Look first at the tryptophan that ends our target's chain, the only one in its sequence. It lies at the rim of a site built from strands, helices and loops. The target is a GNAT family N-acetyltransferase from Streptomyces, and our binder is an 84-residue minibinder.

The target: MDAAGTVTAALSLLYKPVPLADRTYRAAGLSSVVALPELRGRGLGGRLVAAARTELAADPAVDLALFSCDRPLVPFYGAAGFVPLPGTVLVGGTPGDPLATDAPGFDKVVVAAFFTDDPAGDREAFTGVRVPLHPGSVDRLW

The starting binder: MSEEERKRKLKELAEIEAEILEQSNNPKAKEIAKEIRKALKEGVDPDEIFELMFSAGINYNEIGFPKEYPIPKNVEEIKIIKLR

This is the structural model for those sequences.
Amino acid sequence: MDAAGTVTAALSLLYKPVPLADRTYRAAGLSSVVALPELRGRGLGGRLVAAARTELAADPAVDLALFSCDRPLVPFYGAAGFVPLPGTVLVGGTPGDPLATDAPGFDKVVVAAFFTDDPAGDREAFTGVRVPLHPGSVDRLW
Amino acid sequence: MSEEERKRKLKELAEIEAEILEQSNNPKAKEIAKEIRKALKEGVDPDEIFELMFSAGINYNEIGFPKEYPIPKNVEEIKIIKLR
Repeated sequence: MDAAGTVTAALSLLYKPVPLADRTYRAAGLSSVVALPELRGRGLGGRLVAAARTELAADPAVDLALFSCDRPLVPFYGAAGFVPLPGTVLVGGTPGDPLATDAPGFDKVVVAAFFTDDPAGDREAFTGVRVPLHPGSVDRLW
Repeated sequence: MSEEERKRKLKELAEIEAEILEQSNNPKAKEIAKEIRKALKEGVDPDEIFELMFSAGINYNEIGFPKEYPIPKNVEEIKIIKLR
């Protein structure tokens, strides 16, 4: 059912600075994706993620999209322009009790899109690295 | 962002998720939507609303609700992208 003004799918964009090497990147991650399974054939998920990517690509305050997804969703996000970073791990939690995307039982894949002036170079810098998401406070992964 | 601003965004997100879930043909999704809306009307802290949803022991894949999207405290901004 599609009434005027009724929301059928949604996600959150979470904005956070990410220090890596000698630079701080202005990152945004996709989170809290809600789309009903019975509406899957309407392409809502793909349209939602495409809208999110368009929003981030147009925002001059955003350097990259960076988040993790369950491994079966990699082709879905890839079709939307979010490509895996091989070997890359996002690390949340606290330094003494970290929660990483490569933790046993997670089976997460880190995906990204780069909007900087040197996207190939920045992508290489983010490949195969551990990216801390917790500046010394308790938090959870994207 | 300030904690008060974050709480307002979480409240907005909970309202949107309830709106989506109530459209489901799955009775569990509709029940969860009602519980979220009741909690919001009663002024329950949005963080507690999400904590209760994730602790309920339901199959989130069955109702299209994310099982691992905690709402972090140390983000600079939250934006919600919606489709109608």

Every structure and outcome here is a computed prediction, untested by experiment. The binder's first helix lies against target V7 and V34, and its C-terminal strand pairs with the target strand running from T8 to Y15. Mutations are always in the binder, and each mutant is compared with the template, our best design so far.

## Mutant 1: helix and loop

We begin with K11R/F65Y. K11, in the first helix, has no lasting target contact, and F65, in a loop, only grazes target V34. With both installed, we have a better predicted binder, which becomes the template. Y65 now rests on V34 while R11 stays free, so the tyrosine is the likelier contributor, though it is not tested alone.

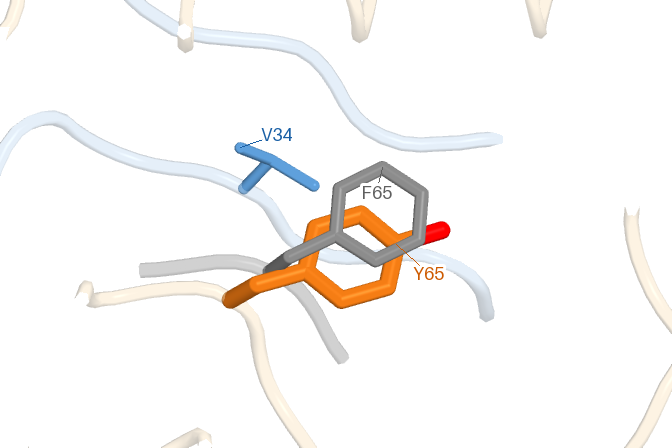
F65Y beside target V34, with the old side chain gray, the new one orange and target residues blue. Each close-up shows one of several predicted models, with close polar atoms joined by dashes; the discussion ignores those that don't recur across predictions.

## Mutant 2: both ends of the strand

Next comes E76W/L83Y. E76 pairs its backbone with target Y15 and touches P17, while L83 sits against target L44, R47 and L48. This variant is predicted to lose a great deal of affinity. No reliable complex emerges, so we can only suspect that one or both rings are too bulky.

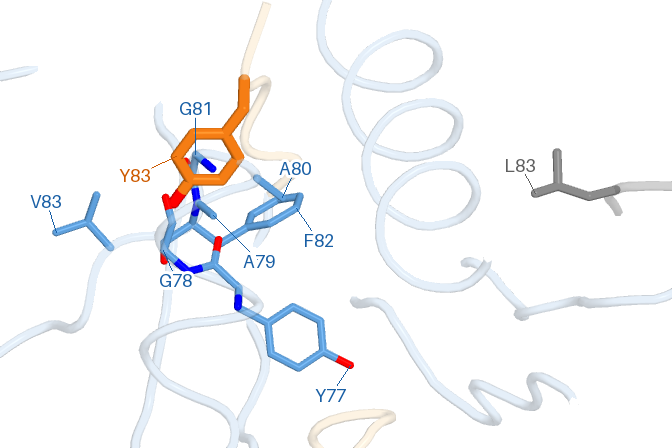
L83Y laid onto the earlier pose, with target Y77 through V83.

## Mutant 3: two phenylalanines

In L13F/E17D/N25K/I81F, helix residue L13 brushes target S12 and S32, E17 touches target V34, and N25's backbone bonds to target E38. Strand residue I81 lies on target L11, L13 and L48. Predicted binding is reduced. F13 gains contacts, but D17 nearly leaves V34, and F81 trades target L13 for A51, A52 and E55. Any of these shifts could be costly.

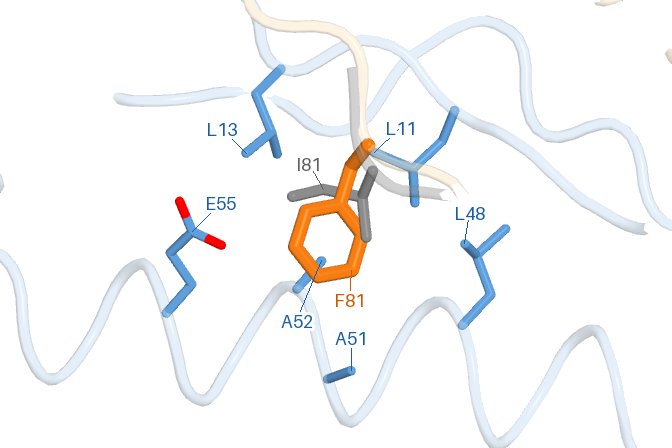
I81F among target L11, L13, L48, A51, A52 and E55.

## Mutant 4: ring size and charge

Y65W/E76K enlarges the ring on target V34 and reverses the charge beside target Y15 and P17. With these installed, the predicted binder is far inferior. It has no dependable pose, so we cannot separate crowding from electrostatics.

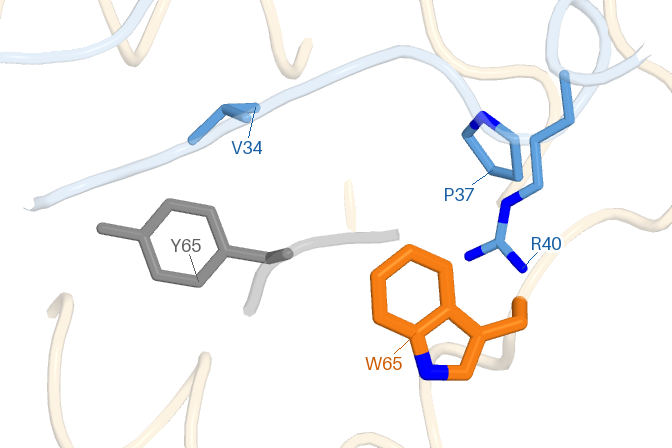
Y65W laid onto the earlier pose, near target V34, P37 and R40.

## Mutant 5: proline and glutamate

Now take P66L/E76D. P66 touches target V33 and V34, and E76 still lies by target Y15 and P17. This variant is predicted to gain affinity, and it becomes the template.

Notice the loop. L66 pairs its backbone with target V33, makes a backbone bond to target Y77, and nestles against V33, R40, L73 and F76. Binder G64 now pairs with target A35, while D76 keeps its pairing with Y15. Proline lacks an amide hydrogen, so replacing it plausibly lets the loop bond like a strand, although D76 may contribute too.

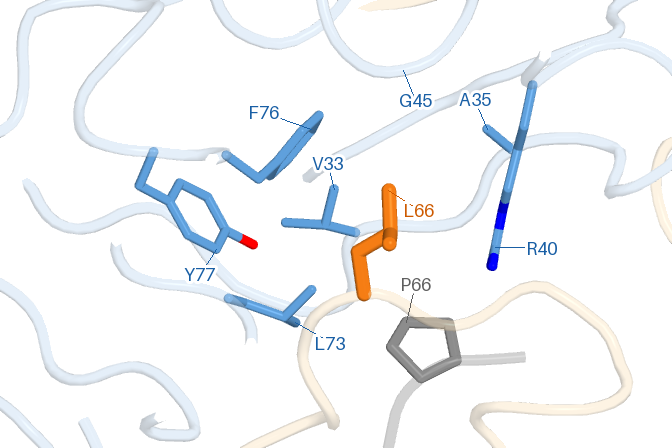
P66L, with the old binder laid onto the new pose, among target V33, R40, L73, F76 and Y77.

## Mutant 6: across the interface

Consider I20T/Y65G/N74D/K82F. I20 fills a largely hydrophobic patch formed by target V7 to A10, V34 and L36. Y65 covers target V34, N74's backbone bonds to target K16, and K82 touches target V7. Predicted binding falls sharply, with no credible pose. Shrinking I20 and Y65 removes nonpolar surface, which is one possible cause.

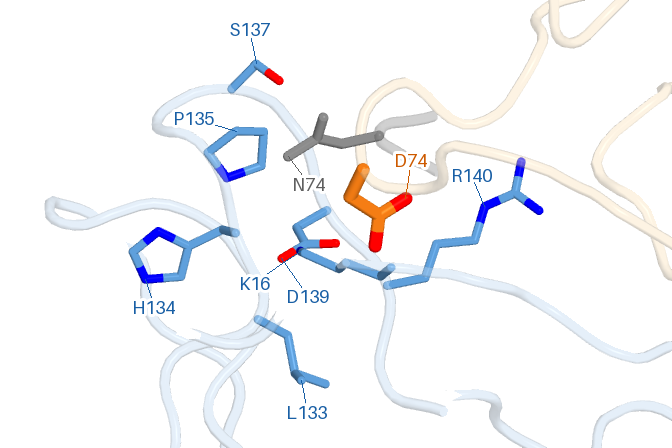
N74D near target K16, H134, P135, D139 and R140.

## Mutant 7: two salt bridges

In E51H/Y65I/N74Q/K79F, E51 has a salt bridge to target R140, and K79 has one to target E55. Y65 and N74 meet target V34 and K16. With these changes, the predicted binder is much poorer and finds no convincing pose. Removing both charge pairs may matter, but so may losing the tyrosine.

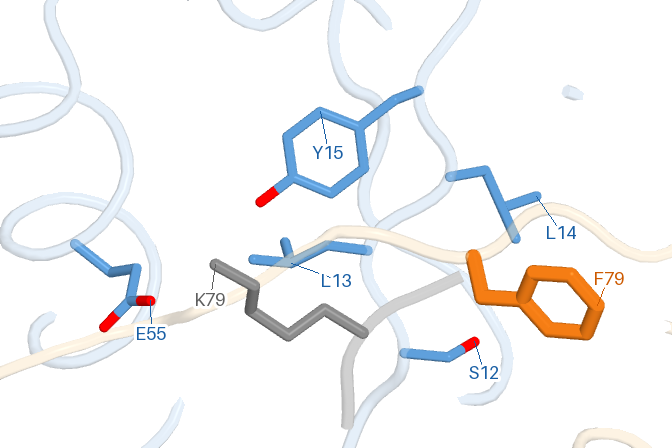
K79F laid onto the earlier pose, near target L13, Y15 and E55.

## Mutant 8: loop into strand

Here is K67Y/E68Q/N74T/E77V. K67 lies across target L30, S31, V33 and F67, and E68 forms a salt bridge with target K108. N74 bonds to target K16, and E77 rests on target Y15. The variant is predicted to keep about the same affinity, so the template stays. Y67 retains backbone pairing with V33 and touches target W142, and V77 keeps Y15. Q68 lets go, while T74 bonds to target K16, H134 and D139, so gains may offset losses.

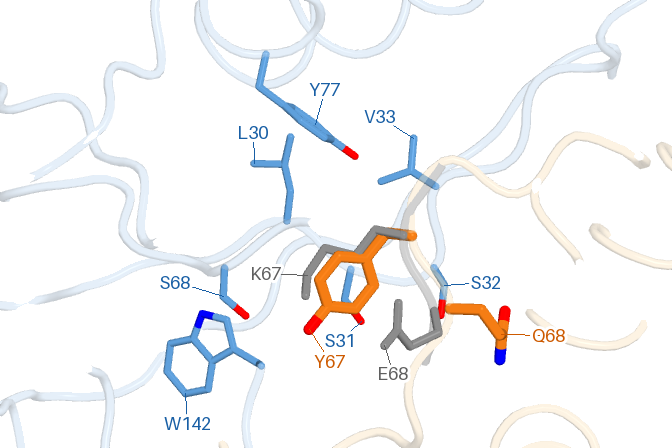
K67Y/E68Q with target L30, S31, S32, V33 and W142.

## Mutant 9: two arginines

I20R/K82R changes the helix residue in the hydrophobic patch and the strand residue on target V7. Predicted binding is greatly reduced. R82 still touches V7, but R20 retains only target V34, and binder E19 and Q23 lose their bonds to V7's backbone. The charge probably fits the patch poorly and displaces the helix.

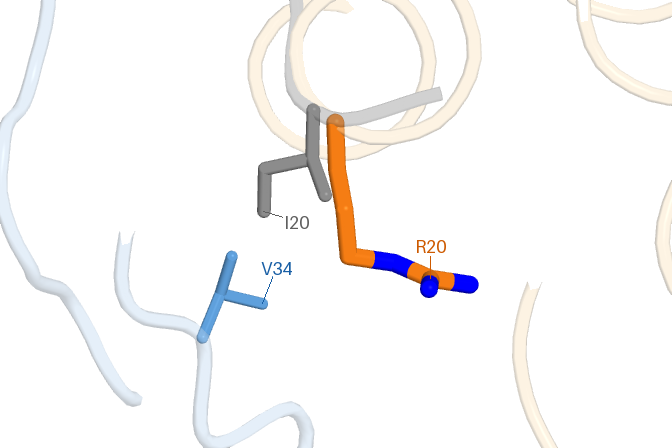
I20R near target V34, with the old binder laid onto the new pose.

## Mutant 10: two leucines

E68L/E77L replaces the glutamates that meet target K108 and Y15. With both installed, the predicted binder is equivalent, and we keep the template. L68 makes no lasting contact, suggesting that the salt bridge is dispensable. L77 preserves both the backbone pairing and the packing with Y15.

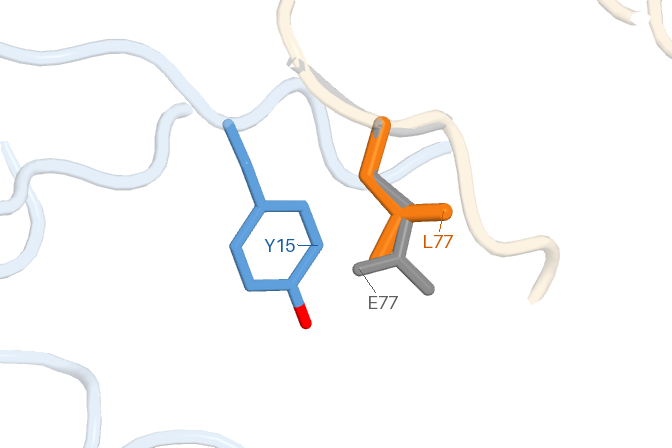
E77L beside target Y15.

## Mutant 11: larger and branched residues

In E19F/G64I/Y65V/K82W, E19 and K82 both meet target V7, G64's backbone bonds to target A35 and R40, and Y65 covers target V34. This variant is predicted to lose affinity. F19 cannot hydrogen-bond to V7, V65 only skims V34, and binder K67 loses its pairing with target V33. New contacts from I64 to target P37 and W82 to target A10 apparently cannot compensate.

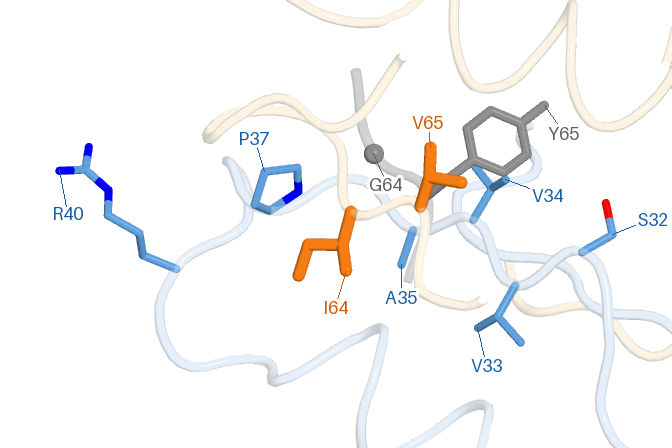
G64I/Y65V near target V33, V34, A35, P37 and R40.

## Mutant 12: helices and loop

Turn to E17D/M53L/N61L/Y69G. E17 bonds to target S32 and touches V34, and M53 has no stable contact. N61 grazes target R40, and Y69 rests on target S32. Predicted binding improves, and this is our new template. D17 and G69 hardly touch the target, and L53 stays clear, but L61's backbone bonds to R40 and binder Y60 bonds to target D70. Perhaps the loop settles more easily, though the contacts single out no mutation.

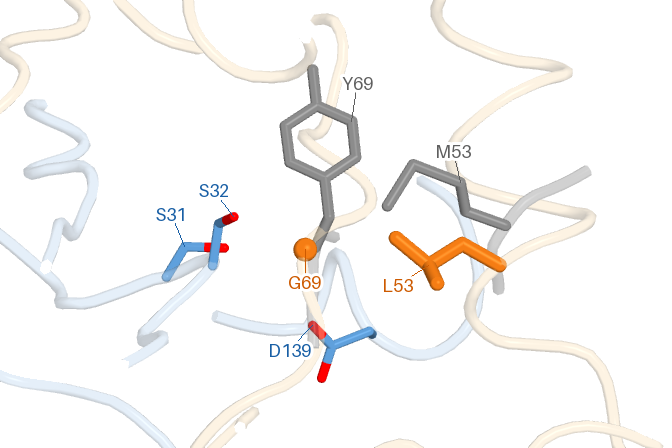
Y69G/M53L with target S31, S32 and D139.

## Mutant 13: two glutamates

In E19L/E51D, E19 touches target V7 and bonds to its backbone, while E51 now only brushes target R140. With these installed, the predicted binder is comparable, so the template stands. L19 keeps the packing without the bond, and D51 forms a salt bridge with R140, possibly an even trade.

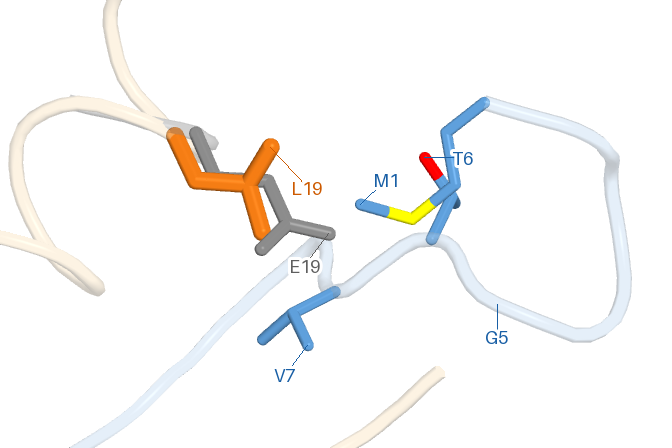
E19L near target G5, T6 and V7.

## Mutant 14: aromatics in the loop

E68Y/K73W replaces E68, which bonds to target S31, S32 and K108, and K73, which has no settled partner. The variant is predicted to hold its affinity, and the template is unchanged. Y68 bonds to target D70 as binder Y60 releases it, and W73 lies on target D139 and R140. The loop seems to exchange contacts without net benefit.

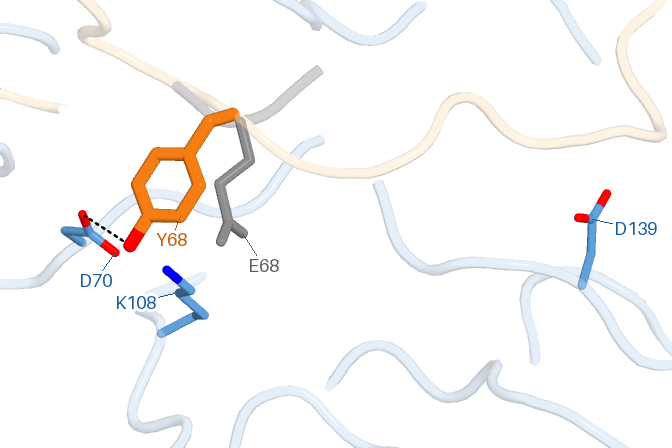
E68Y with target D70, K108 and D139.

## Mutant 15: aromatics in helix and strand

Now D17F/L83Y. D17 skims target S32 and V34, and L83 sits against target L44, R47 and L48. Predicted binding drops steeply. Yet F17 packs against S32 and V34, and Y83 keeps its neighbors and adds a bond to R47. These contacts do not explain the loss, but both mutants carrying L83Y fare very badly, which casts suspicion on that ring.

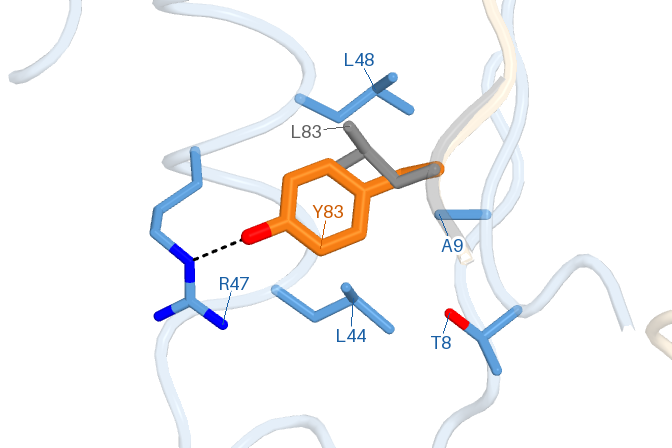
L83Y among target T8, A9, L44, R47 and L48.

## Mutant 16: moving a charge

In I16E/K67I, I16 lightly touches target V7 and A10, while K67 spans target L30, S31, V33 and F67. With these installed, the predicted binder is far weaker, without a trustworthy pose. Glutamate may suit that nonpolar patch poorly, or branching at 67 may disturb the loop. Losing lysine need not be the cause, since tyrosine is tolerated in mutant 8.

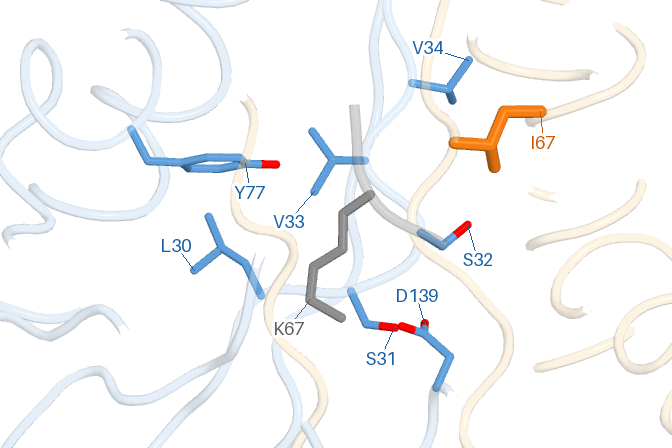
K67I laid onto the earlier pose, near target L30 through V34.

## Mutant 17: tryptophan and valine

E19W/E77V changes the glutamates on target V7 and Y15. This variant is predicted to lose much of its affinity. W19 touches T6 and V7, but binder Q23 loses its bond to V7, and V77 touches Y15 without backbone pairing. Since E77V is tolerated in mutant 8, on an earlier template, the bulky tryptophan is the stronger suspect.

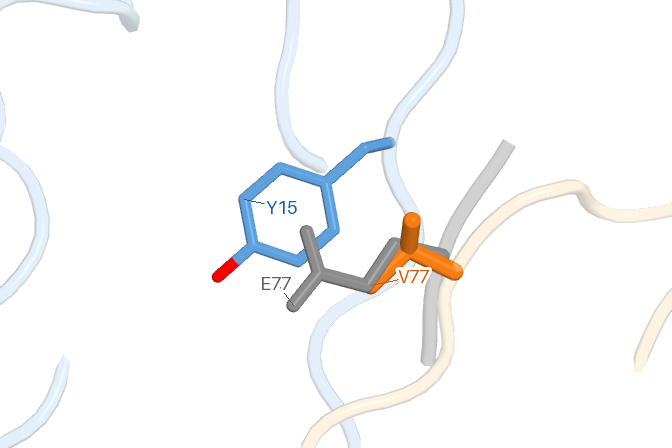
E77V beside target Y15.

## Mutant 18: polarity in the loop

Take D47N/L61V/L66N/K67D. D47 has no regular contact, L61's backbone bonds to target R40, and L66 and K67 both pair with target V33. Predicted binding is much reduced. N47 stays free, and V61, N66 and D67 make only glancing contacts. Short polar side chains probably cannot hold the loop against target V33, L73 and F76.

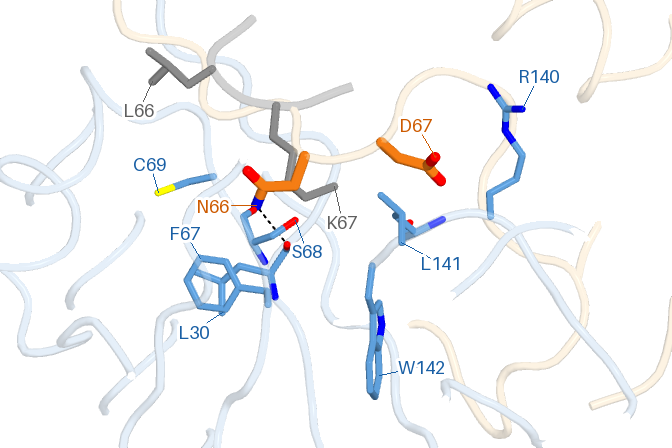
L66N/K67D, with the old binder laid onto the new pose, near target L30, F67, S68 and W142.

## Mutant 19: swapping polarity

In Y65D/E68I, Y65 covers target V34, and E68 bonds to target S31, S32 and K108. With these installed, the predicted binder is inferior. D65 moves to target L73 and I68 takes over V34, suggesting that the loop has slipped. Other replacements at 68 are tolerated, so losing the tyrosine is the likelier problem.

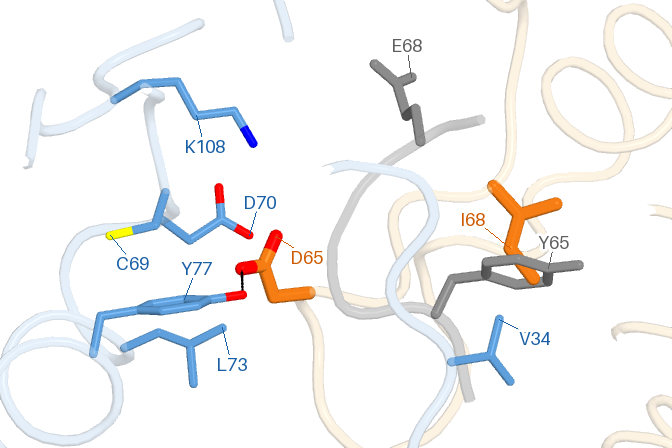
Y65D/E68I, with the old binder laid onto the new pose, near target V34, L73 and K108.

## What the target wants

Our best design is mutant 12, which carries K11R/E17D/M53L/N61L/F65Y/P66L/Y69G/E76D. It has a confidently modelled interface and is predicted to bind far better than the starting design.

Its sequence: MSEEERKRKLRELAEIDAEILEQSNNPKAKEIAKEIRKALKEGVDPDEIFELLFSAGINYLEIGYLKEGPIPKNVDEIKIIKLR

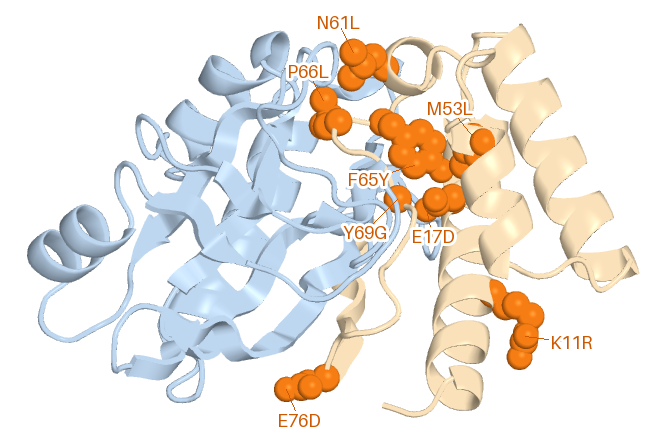
The final complex, with the target pale blue, the binder pale orange and side chains that differ from the start as orange spheres.

The predictions favor three anchors, though we infer each residue's role from combined mutations. In the helix, they favor nonpolar I20 in the patch between target V7 and L36, with Q23 bonding to V7's backbone. In the loop, they favor Y65 on target V34, L66 against target V33, L73 and F76, and a long or aromatic residue at 67, with backbone pairing along target S32 to A35. In the strand, they favor unbroken pairing, K79 beside target E55, and aliphatic I81 and L83 against the target's leucines.

Binder positions 68 and 77 appear more forgiving. The predictions argue against charge at 20, short polar residues at 66 and 67, replacing Y65, and large rings at 19 or 83. Above all, they favor keeping the helix, loop and strand seated together, since extra contacts in one place often come with losses in another.